# Tuning a nanobody against a JAB domain-containing protein

The target is a JAB domain-containing protein from Bacillota: MIIDIGNKKIKINNDTLIPIYDYRQIRPNDCEAGGMLIGSIIRNSNDIVIEDLTLPIKEDIRSRVKYVRSEKHNELLEQKWIESQYTKMYFGEWHTHPQNNPFPSSQDIINWMNLMKKSKTEAEILVFLIAGNSSFKVWIGDRKRKTIHQIYGGDYSEFKMVR

The starting nanobody, numbered sequentially rather than by an antibody scheme: QVQLVESGGGSVQAGGSLRLSCAASGNVTSNMFLGWFRQGPGKEREGVASIYLKDDFMYYTDSVKGRFTISQDNAKNTIYLQMNSLKPEDTAMYFCAGREAGYRDINNPAYYPYWGRGTQVTVSS

A model of the two together, with the target as the first chain:
Amino acid sequence: MIIDIGNKKIKINNDTLIPIYDYRQIRPNDCEAGGMLIGSIIRNSNDIVIEDLTLPIKEDIRSRVKYVRSEKHNELLEQKWIESQYTKMYFGEWHTHPQNNPFPSSQDIINWMNLMKKSKTEAEILVFLIAGNSSFKVWIGDRKRKTIHQIYGGDYSEFKMVR
Amino acid sequence: QVQLVESGGGSVQAGGSLRLSCAASGNVTSNMFLGWFRQGPGKEREGVASIYLKDDFMYYTDSVKGRFTISQDNAKNTIYLQMNSLKPEDTAMYFCAGREAGYRDINNPAYYPYWGRGTQVTVSS
């Protein structure tokens, strides 16, 4: 998918998001899942491509309504950075909600804003994705302006699950 | 207990601007979001923008797409909504609302215990 945010485009490779579908909170006891969004900046346009992600690990804190990503995801990010010959970087977060059509909690907003404040990435914009049971939504965070904007909503037919 | 009082509504032509204010009083804490909802004729109440009072972090819904700016004056316990490039579709009753931070959806009006009485914005073509 390609999202136009005015001064640049954010491309999210649909195949990249396929694993998120399996982490949906379909059953009452399913816990929130999440991880990092990983990608690169296109040299000539400043466009962002989200092309990889990290998945839940045992060290994560997970409940029906809460996901806290372990710092051990930084080791996964480092491996992907090395394997890409130093081109892939952190661009944000994904996590799940048990609702069919997701919205962030106020605590999600605080957590995203803290990530924008404290992250050591050179990216000026971070990307946040919440996967609900029927649909998903995407936000961007502007690190300089301290703002978060919803930029996209879609359903899982876009994930190209079968060819 | 928190009380919220809106002001600044009125009528403008399309393309115009308005600035809404919301004065907060009572037990206002820094761990709160204050923000704006709107309700147009025959429509459900929808979130517009909110600000986290502690750190000035601002959240915007898709419906306003960079035309509106939320801000606060910490000394006056007041938030503002600067509305630019107004369209007839922005015609609505605008409500100031408040809540503490938590794990409930930020756009769901049911999770906001504190509301103002609203101020009308009318945008004519």

All the structures and binding outcomes here are computational estimates, and none has been measured.

## CDR3 beside the target's Phe103

With aspartate in place of the binder's Asn107, does the nanobody bind more or less avidly? Apparently neither, as predicted binding looks unchanged. Asn107, in CDR3, rests against Phe103 in a loop of the target, while aspartate only grazes it. The two side chains are nearly the same size, and the added charge brings no evident benefit. The starting design remains the current lead.

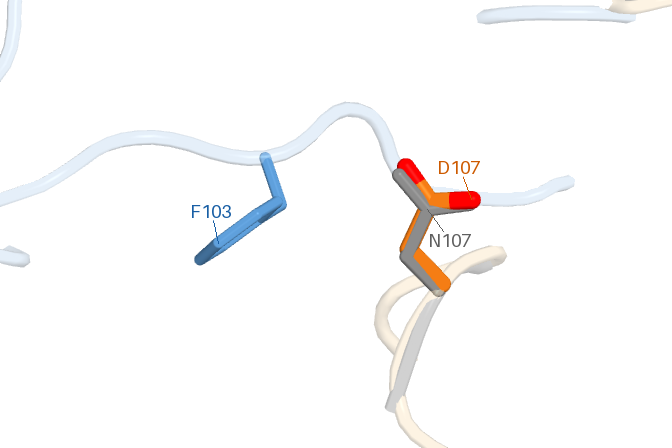
Aspartate (orange) replaces the binder's Asn107 (gray), with the target's Phe103 in blue. These views use one predicted model apiece and draw its polar contacts as dashes; the text counts only contacts that most of the models share.

Is it correct to say that methionine in place of Asn107 outperforms the current lead? No, it is predicted to underperform. Methionine might seem a natural partner for an aromatic ring, but it finds no lasting contact with the target. Elsewhere, the binder's Lys65 takes over from its Tyr60 against the target's His149, and the binder's Arg99 gains a hydrogen bond to the target's Ser106. These gains apparently do not cover the losses, and Asn107 stays.

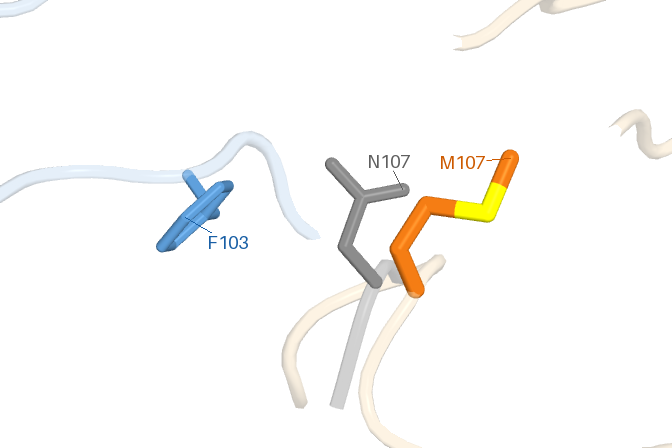
Methionine in place of the binder's Asn107, shown with the target's Phe103.

## CDR2 between helix and strand

What would you expect from glutamate in place of the binder's Asp55? Expect stronger binding, probably. This CDR2 aspartate only brushes the target's Lys146. Glutamate forms a salt bridge with Lys117 on the target's helix, along with a backbone hydrogen bond to Lys146. Since the charge is the same, the gain likely comes from the reach of one extra methylene group. Glu55 is carried forward.

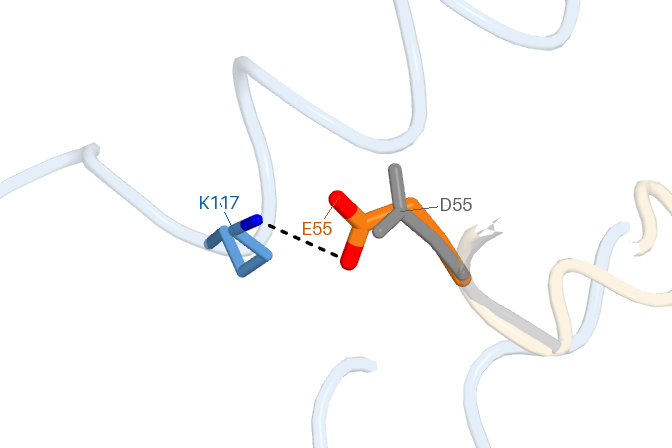
Glutamate in place of the binder's Asp55, shown with the target's Lys117.

How does valine in place of the binder's Phe57 change binding? It boosts predicted binding. In the current lead, the phenylalanine lies along the target's Ile110, Met113 and Lys117, all helical residues. Valine keeps Met113 and trades the others for Ile109 and the strand residue Ile148. A compact, branched side chain seems to fit better where helix and strand meet, and Val57 joins the current lead.

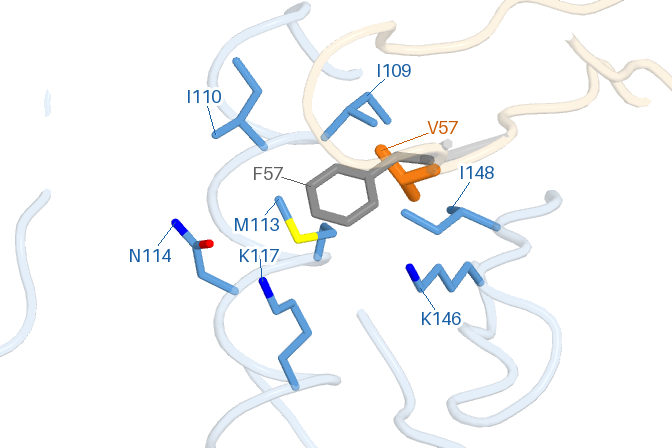
Valine in place of the binder's Phe57, among target residues including Ile109, Ile110, Met113, Lys117 and Ile148.

## Along the target's loop and helix

Would glutamate in place of the binder's Asn107 strengthen its grip? Yes, the predicted grip is far stronger. In the current lead, Asn107 now makes only glancing contact with the target's Phe103, whereas glutamate settles against it. Length and a charged tip may be needed together, since neither aspartate nor methionine helps, although those rounds predate the CDR2 mutations. This contact alone does not explain so large a gain. Glu107 is kept.

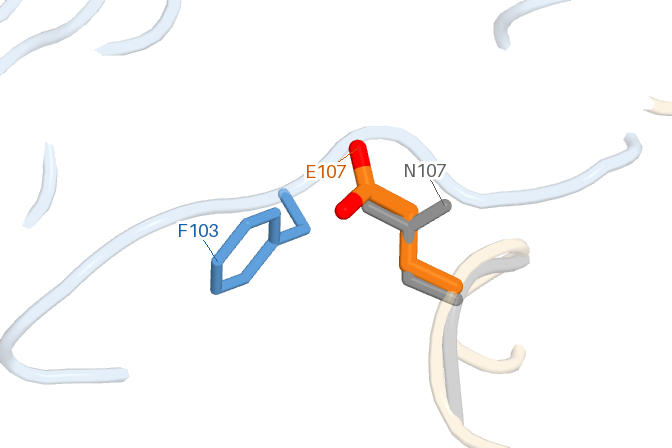
Glutamate in place of the binder's Asn107, shown with the target's Phe103.

Does asparagine in place of the binder's Tyr52 sacrifice binding strength? Yes, a great deal, according to the prediction. This CDR2 tyrosine leans on Ile110 of the target's helix, and with asparagine the nanobody can no longer be placed reliably on the target. A small polar amide is probably a poor substitute for a broad ring over a hydrophobic side chain. Tyr52 stays.

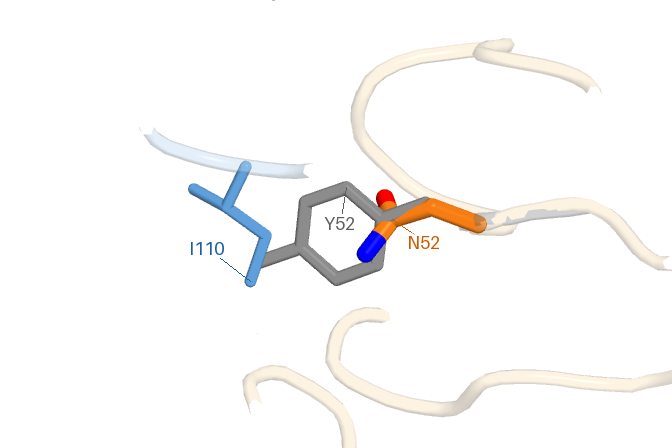
Asparagine in place of the binder's Tyr52, overlaid on the earlier design's pose beside the target's Ile110.

After serine goes in place of the binder's Asp105, is binding more or less avid? Neither, it seems, as modelled binding is about the same. Aspartate sits against the target's Phe103, while serine only skims Phe103, Pro104 and Ser105. Neither the charge nor the closer contact appears essential at this CDR3 position. With nothing gained, the current lead keeps Asp105.

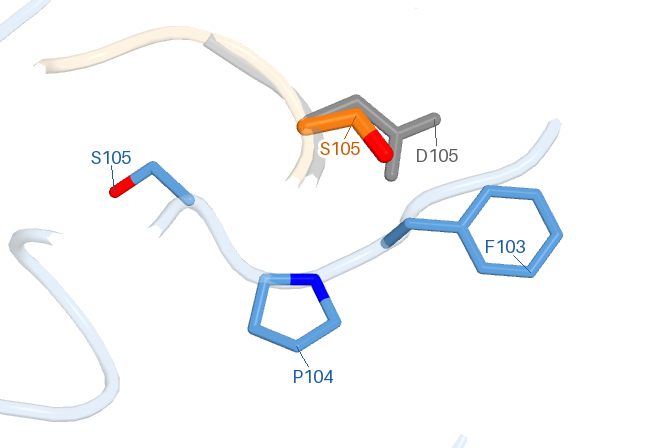
Serine in place of the binder's Asp105, shown with the target's Phe103, Pro104 and Ser105.

Is it fair to say that aspartate in place of the binder's Asn108 beats the current lead? No, predicted performance is on par. Neither residue holds a steady contact with the target, which probably explains the indifference. The binder's Tyr103 does pick up a contact with the target's Lys66, to no visible advantage, and the mutation is left behind.

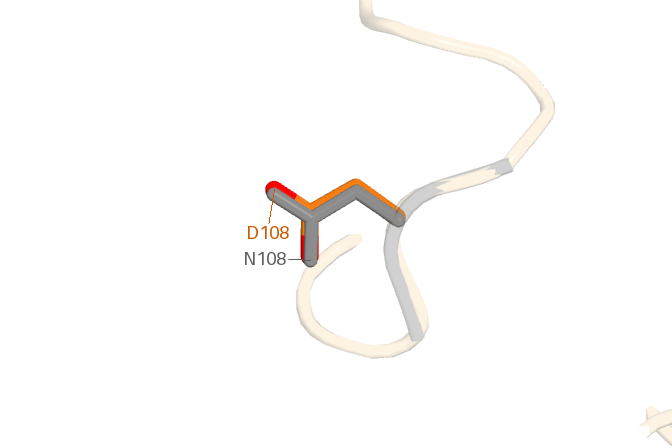
Aspartate in place of the binder's Asn108, with no target residue close enough to draw.

## Around the target's Pro104 and Ile109

What would you expect from phenylalanine in place of the binder's Tyr59? Expect much weaker binding, most likely. This CDR2 tyrosine nestles among the target's Pro104, Ile109, Trp139 and Ile148, and forms a hydrogen bond with Trp139. Phenylalanine touches the same residues but loses that bond. Only the hydroxyl is removed, so the bond is the likely reason tyrosine does so much better. Tyr59 is retained.

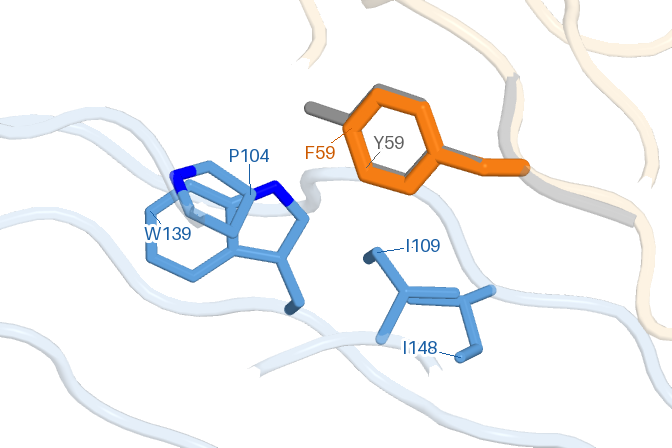
Phenylalanine in place of the binder's Tyr59, among the target's Pro104, Ile109, Trp139 and Ile148.

How, briefly, does leucine in place of the binder's Asp105 change binding? It leaves predicted binding as it is. Leucine rests on the target's Phe103 just as aspartate does. Acidic, small polar and hydrophobic side chains all fare alike here, suggesting that little depends on this side chain. The current lead is unchanged.

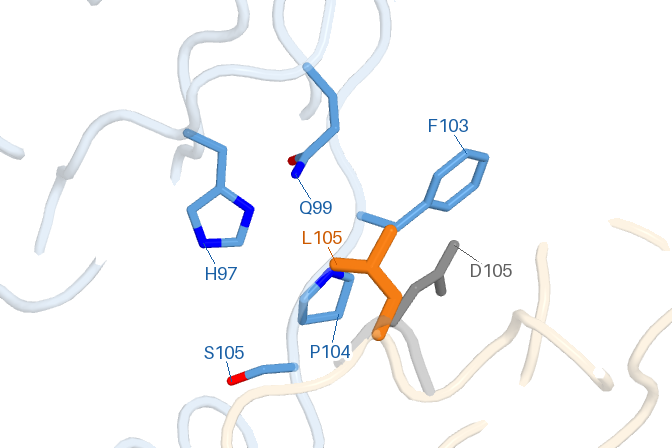
Leucine in place of the binder's Asp105, shown with the target's His97, Gln99, Phe103, Pro104 and Ser105.

Would glutamate in place of the binder's Ile106 tighten the grip? No, it greatly weakens the predicted grip. Ile106, in CDR3, lies against the target's Pro104 and Ser106, and its backbone forms a hydrogen bond with that of Pro104. The glutamate variant yields no trustworthy bound arrangement. A plausible cause is the cost of stripping water from a charge in a spot suited to hydrocarbon. Ile106 stays.

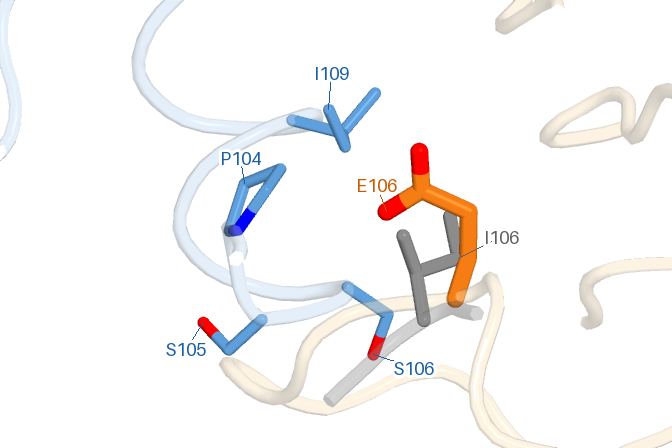
Glutamate in place of the binder's Ile106, overlaid on the earlier design's pose with the target's Pro104, Ser105, Ser106 and Ile109.

Does glutamate in place of the binder's Phe33 give up binding strength? Yes, the computed loss is large. Phe33 reaches from CDR1 to cover Ser106, Ile109 and Ile110 on the target's helix. With glutamate there, the nanobody's position on the target becomes uncertain. The isoleucines offer a carboxylate no partner, so this patch presumably needs a nonpolar cover. The current lead keeps Phe33.

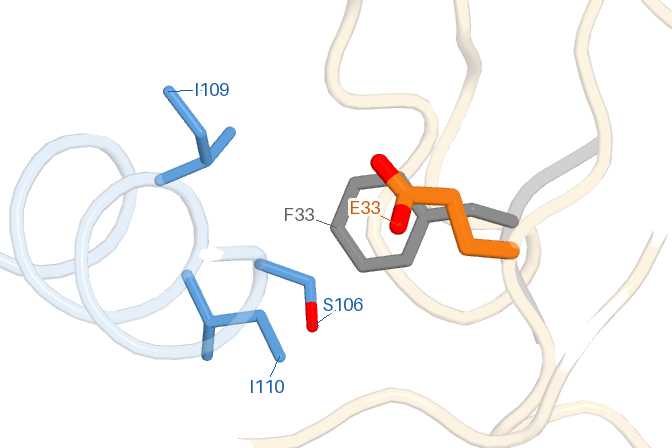
Glutamate in place of the binder's Phe33, shown with the target's Ser106, Ile109 and Ile110.

With methionine in place of the binder's Tyr59, does the nanobody bind more or less avidly? Far less avidly, the prediction suggests. Methionine still meets the target's Pro104, Ile109, Trp139 and Ile148, but the hydrogen bond to Trp139 disappears, and the binder's Val57 loses touch with Ile109. As with phenylalanine, hydrophobic contact without the hydroxyl seems insufficient, and the mutation is dropped.

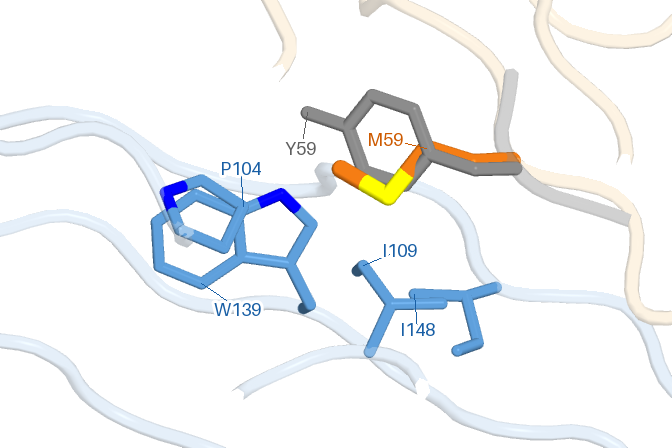
Methionine in place of the binder's Tyr59, among the target's Pro104, Ile109, Trp139 and Ile148.

## The strand edge and its neighbours

What would you expect from tryptophan in place of the binder's Met58? Expect binding to be much weaker. Met58, in CDR2, pairs its backbone with the target's Lys146 and Ile148 and lies against Lys146 and Thr147. Tryptophan keeps the backbone bonds and the Thr147 contact but no longer rests on Lys146, and the binder's Val57 slips off the target's Ile109. The bulky, rigid ring may disturb the fit of this whole stretch. Met58 remains.

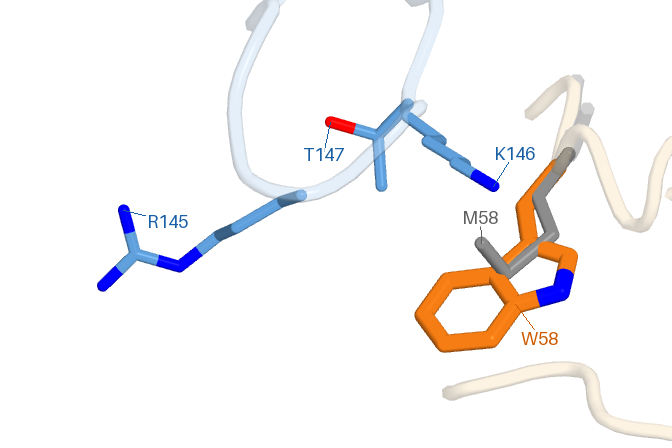
Tryptophan in place of the binder's Met58, shown with the target's Arg145, Lys146 and Thr147.

In short, what does histidine in place of the binder's Glu55 do to binding? It sharply erodes predicted binding. Histidine touches the target's Met113 but gives up both the salt bridge to Lys117 and the backbone hydrogen bond to Lys146. Together with the earlier comparison to aspartate, this round suggests that the position needs both negative charge and reach. Glu55 stays.

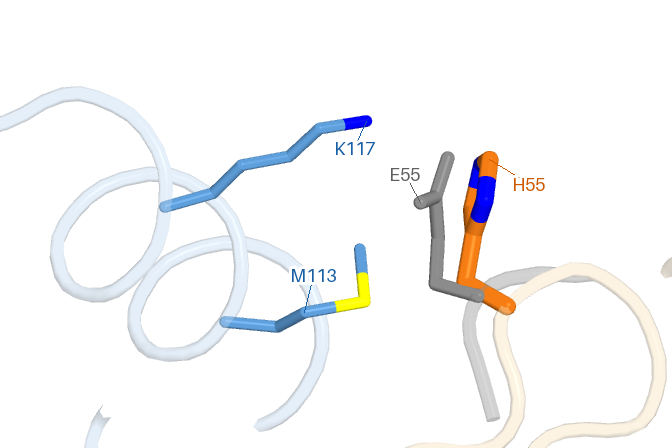
Histidine in place of the binder's Glu55, shown with the target's Met113 and Lys117.

Would methionine in place of the binder's Val57 strengthen the hold on the target? No, the modelled hold is weaker. Methionine keeps the target's Met113 and Ile148 but exchanges Ile109 for Lys146, and the binder's Glu55 loses its backbone hydrogen bond to that lysine. Phenylalanine and methionine both miss Ile109 and both trail valine, so compact shape seems to count for more than hydrophobic bulk. Val57 is kept.

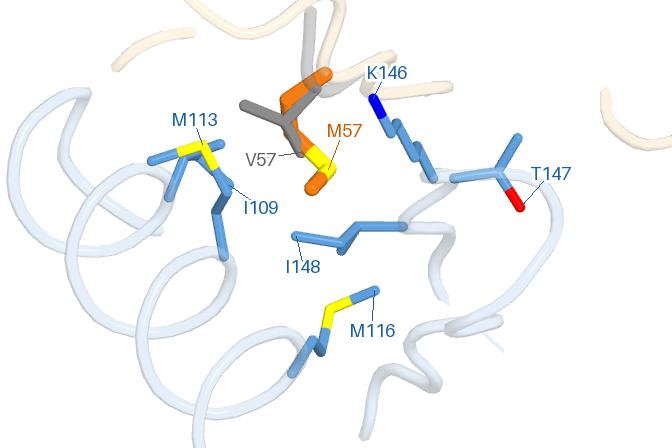
Methionine in place of the binder's Val57, among target residues including Ile109, Met113, Lys146 and Ile148.

## CDR3 against the target's Pro104

Does valine in place of the binder's Ile106 sacrifice binding strength? No, predicted strength is preserved. Valine keeps the backbone hydrogen bond to the target's Pro104 and the contacts with Pro104 and Ser106. In contrast to glutamate, it remains branched and nonpolar, which appears to be enough. It offers no gain, so the current lead keeps Ile106.

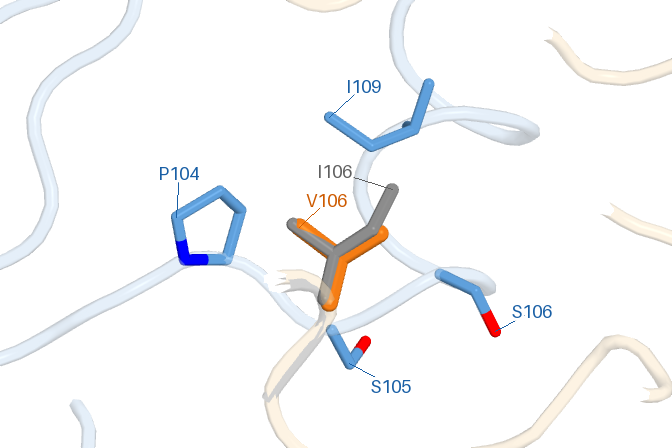
Valine in place of the binder's Ile106, shown with the target's Pro104, Ser105, Ser106 and Ile109.

## The whole interface

The best design carries glutamate in place of Asp55, valine in place of Phe57 and glutamate in place of Asn107. Its interface is modelled with confidence, and it is predicted to bind far better than the starting nanobody.

Its sequence is: QVQLVESGGGSVQAGGSLRLSCAASGNVTSNMFLGWFRQGPGKEREGVASIYLKEDVMYYTDSVKGRFTISQDNAKNTIYLQMNSLKPEDTAMYFCAGREAGYRDIENPAYYPYWGRGTQVTVSS

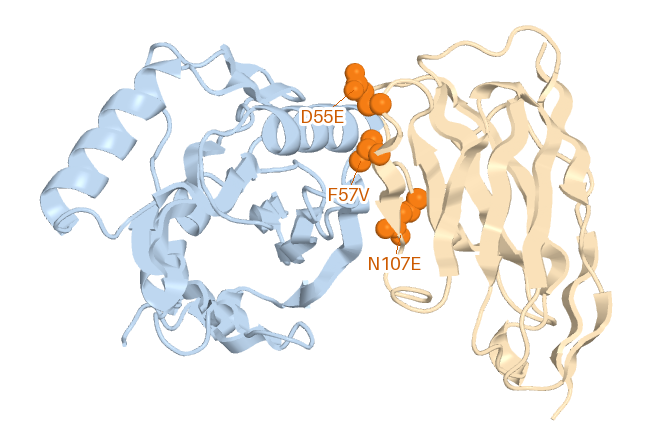
The final complex, with the target in pale blue, the binder in pale orange and the side chains that differ from the start as orange spheres.

What does this target want from a binder? The modelled interface rests on backbone pairing. The binder's Met58 and Tyr60 bond to the target's strand around Ile148, while its Gly102, Arg104 and Ile106 bond to the target's stretch from Pro104 to Gln107.

On that frame, the predictions favor keeping the aromatic rings at binder positions 33 and 52 over the target's helix, and a tyrosine at 59 whose hydroxyl can reach the target's Trp139. They also favor a compact hydrophobic residue at binder position 57, methionine over tryptophan at 58, and isoleucine or valine at 106. Glutamate does best at both 55, where it reaches the target's Lys117, and 107, beside the target's Phe103. Binder positions 105 and 108 tolerate the mutations tried.

The predictions argue against putting a negative charge at the binder's hydrophobic positions 33 and 106, shrinking 52 to a small polar residue, adding bulk at 57 or 58, or placing methionine at 107. They also strongly disfavor giving up the hydrogen bond at 59 or the salt bridge at 55.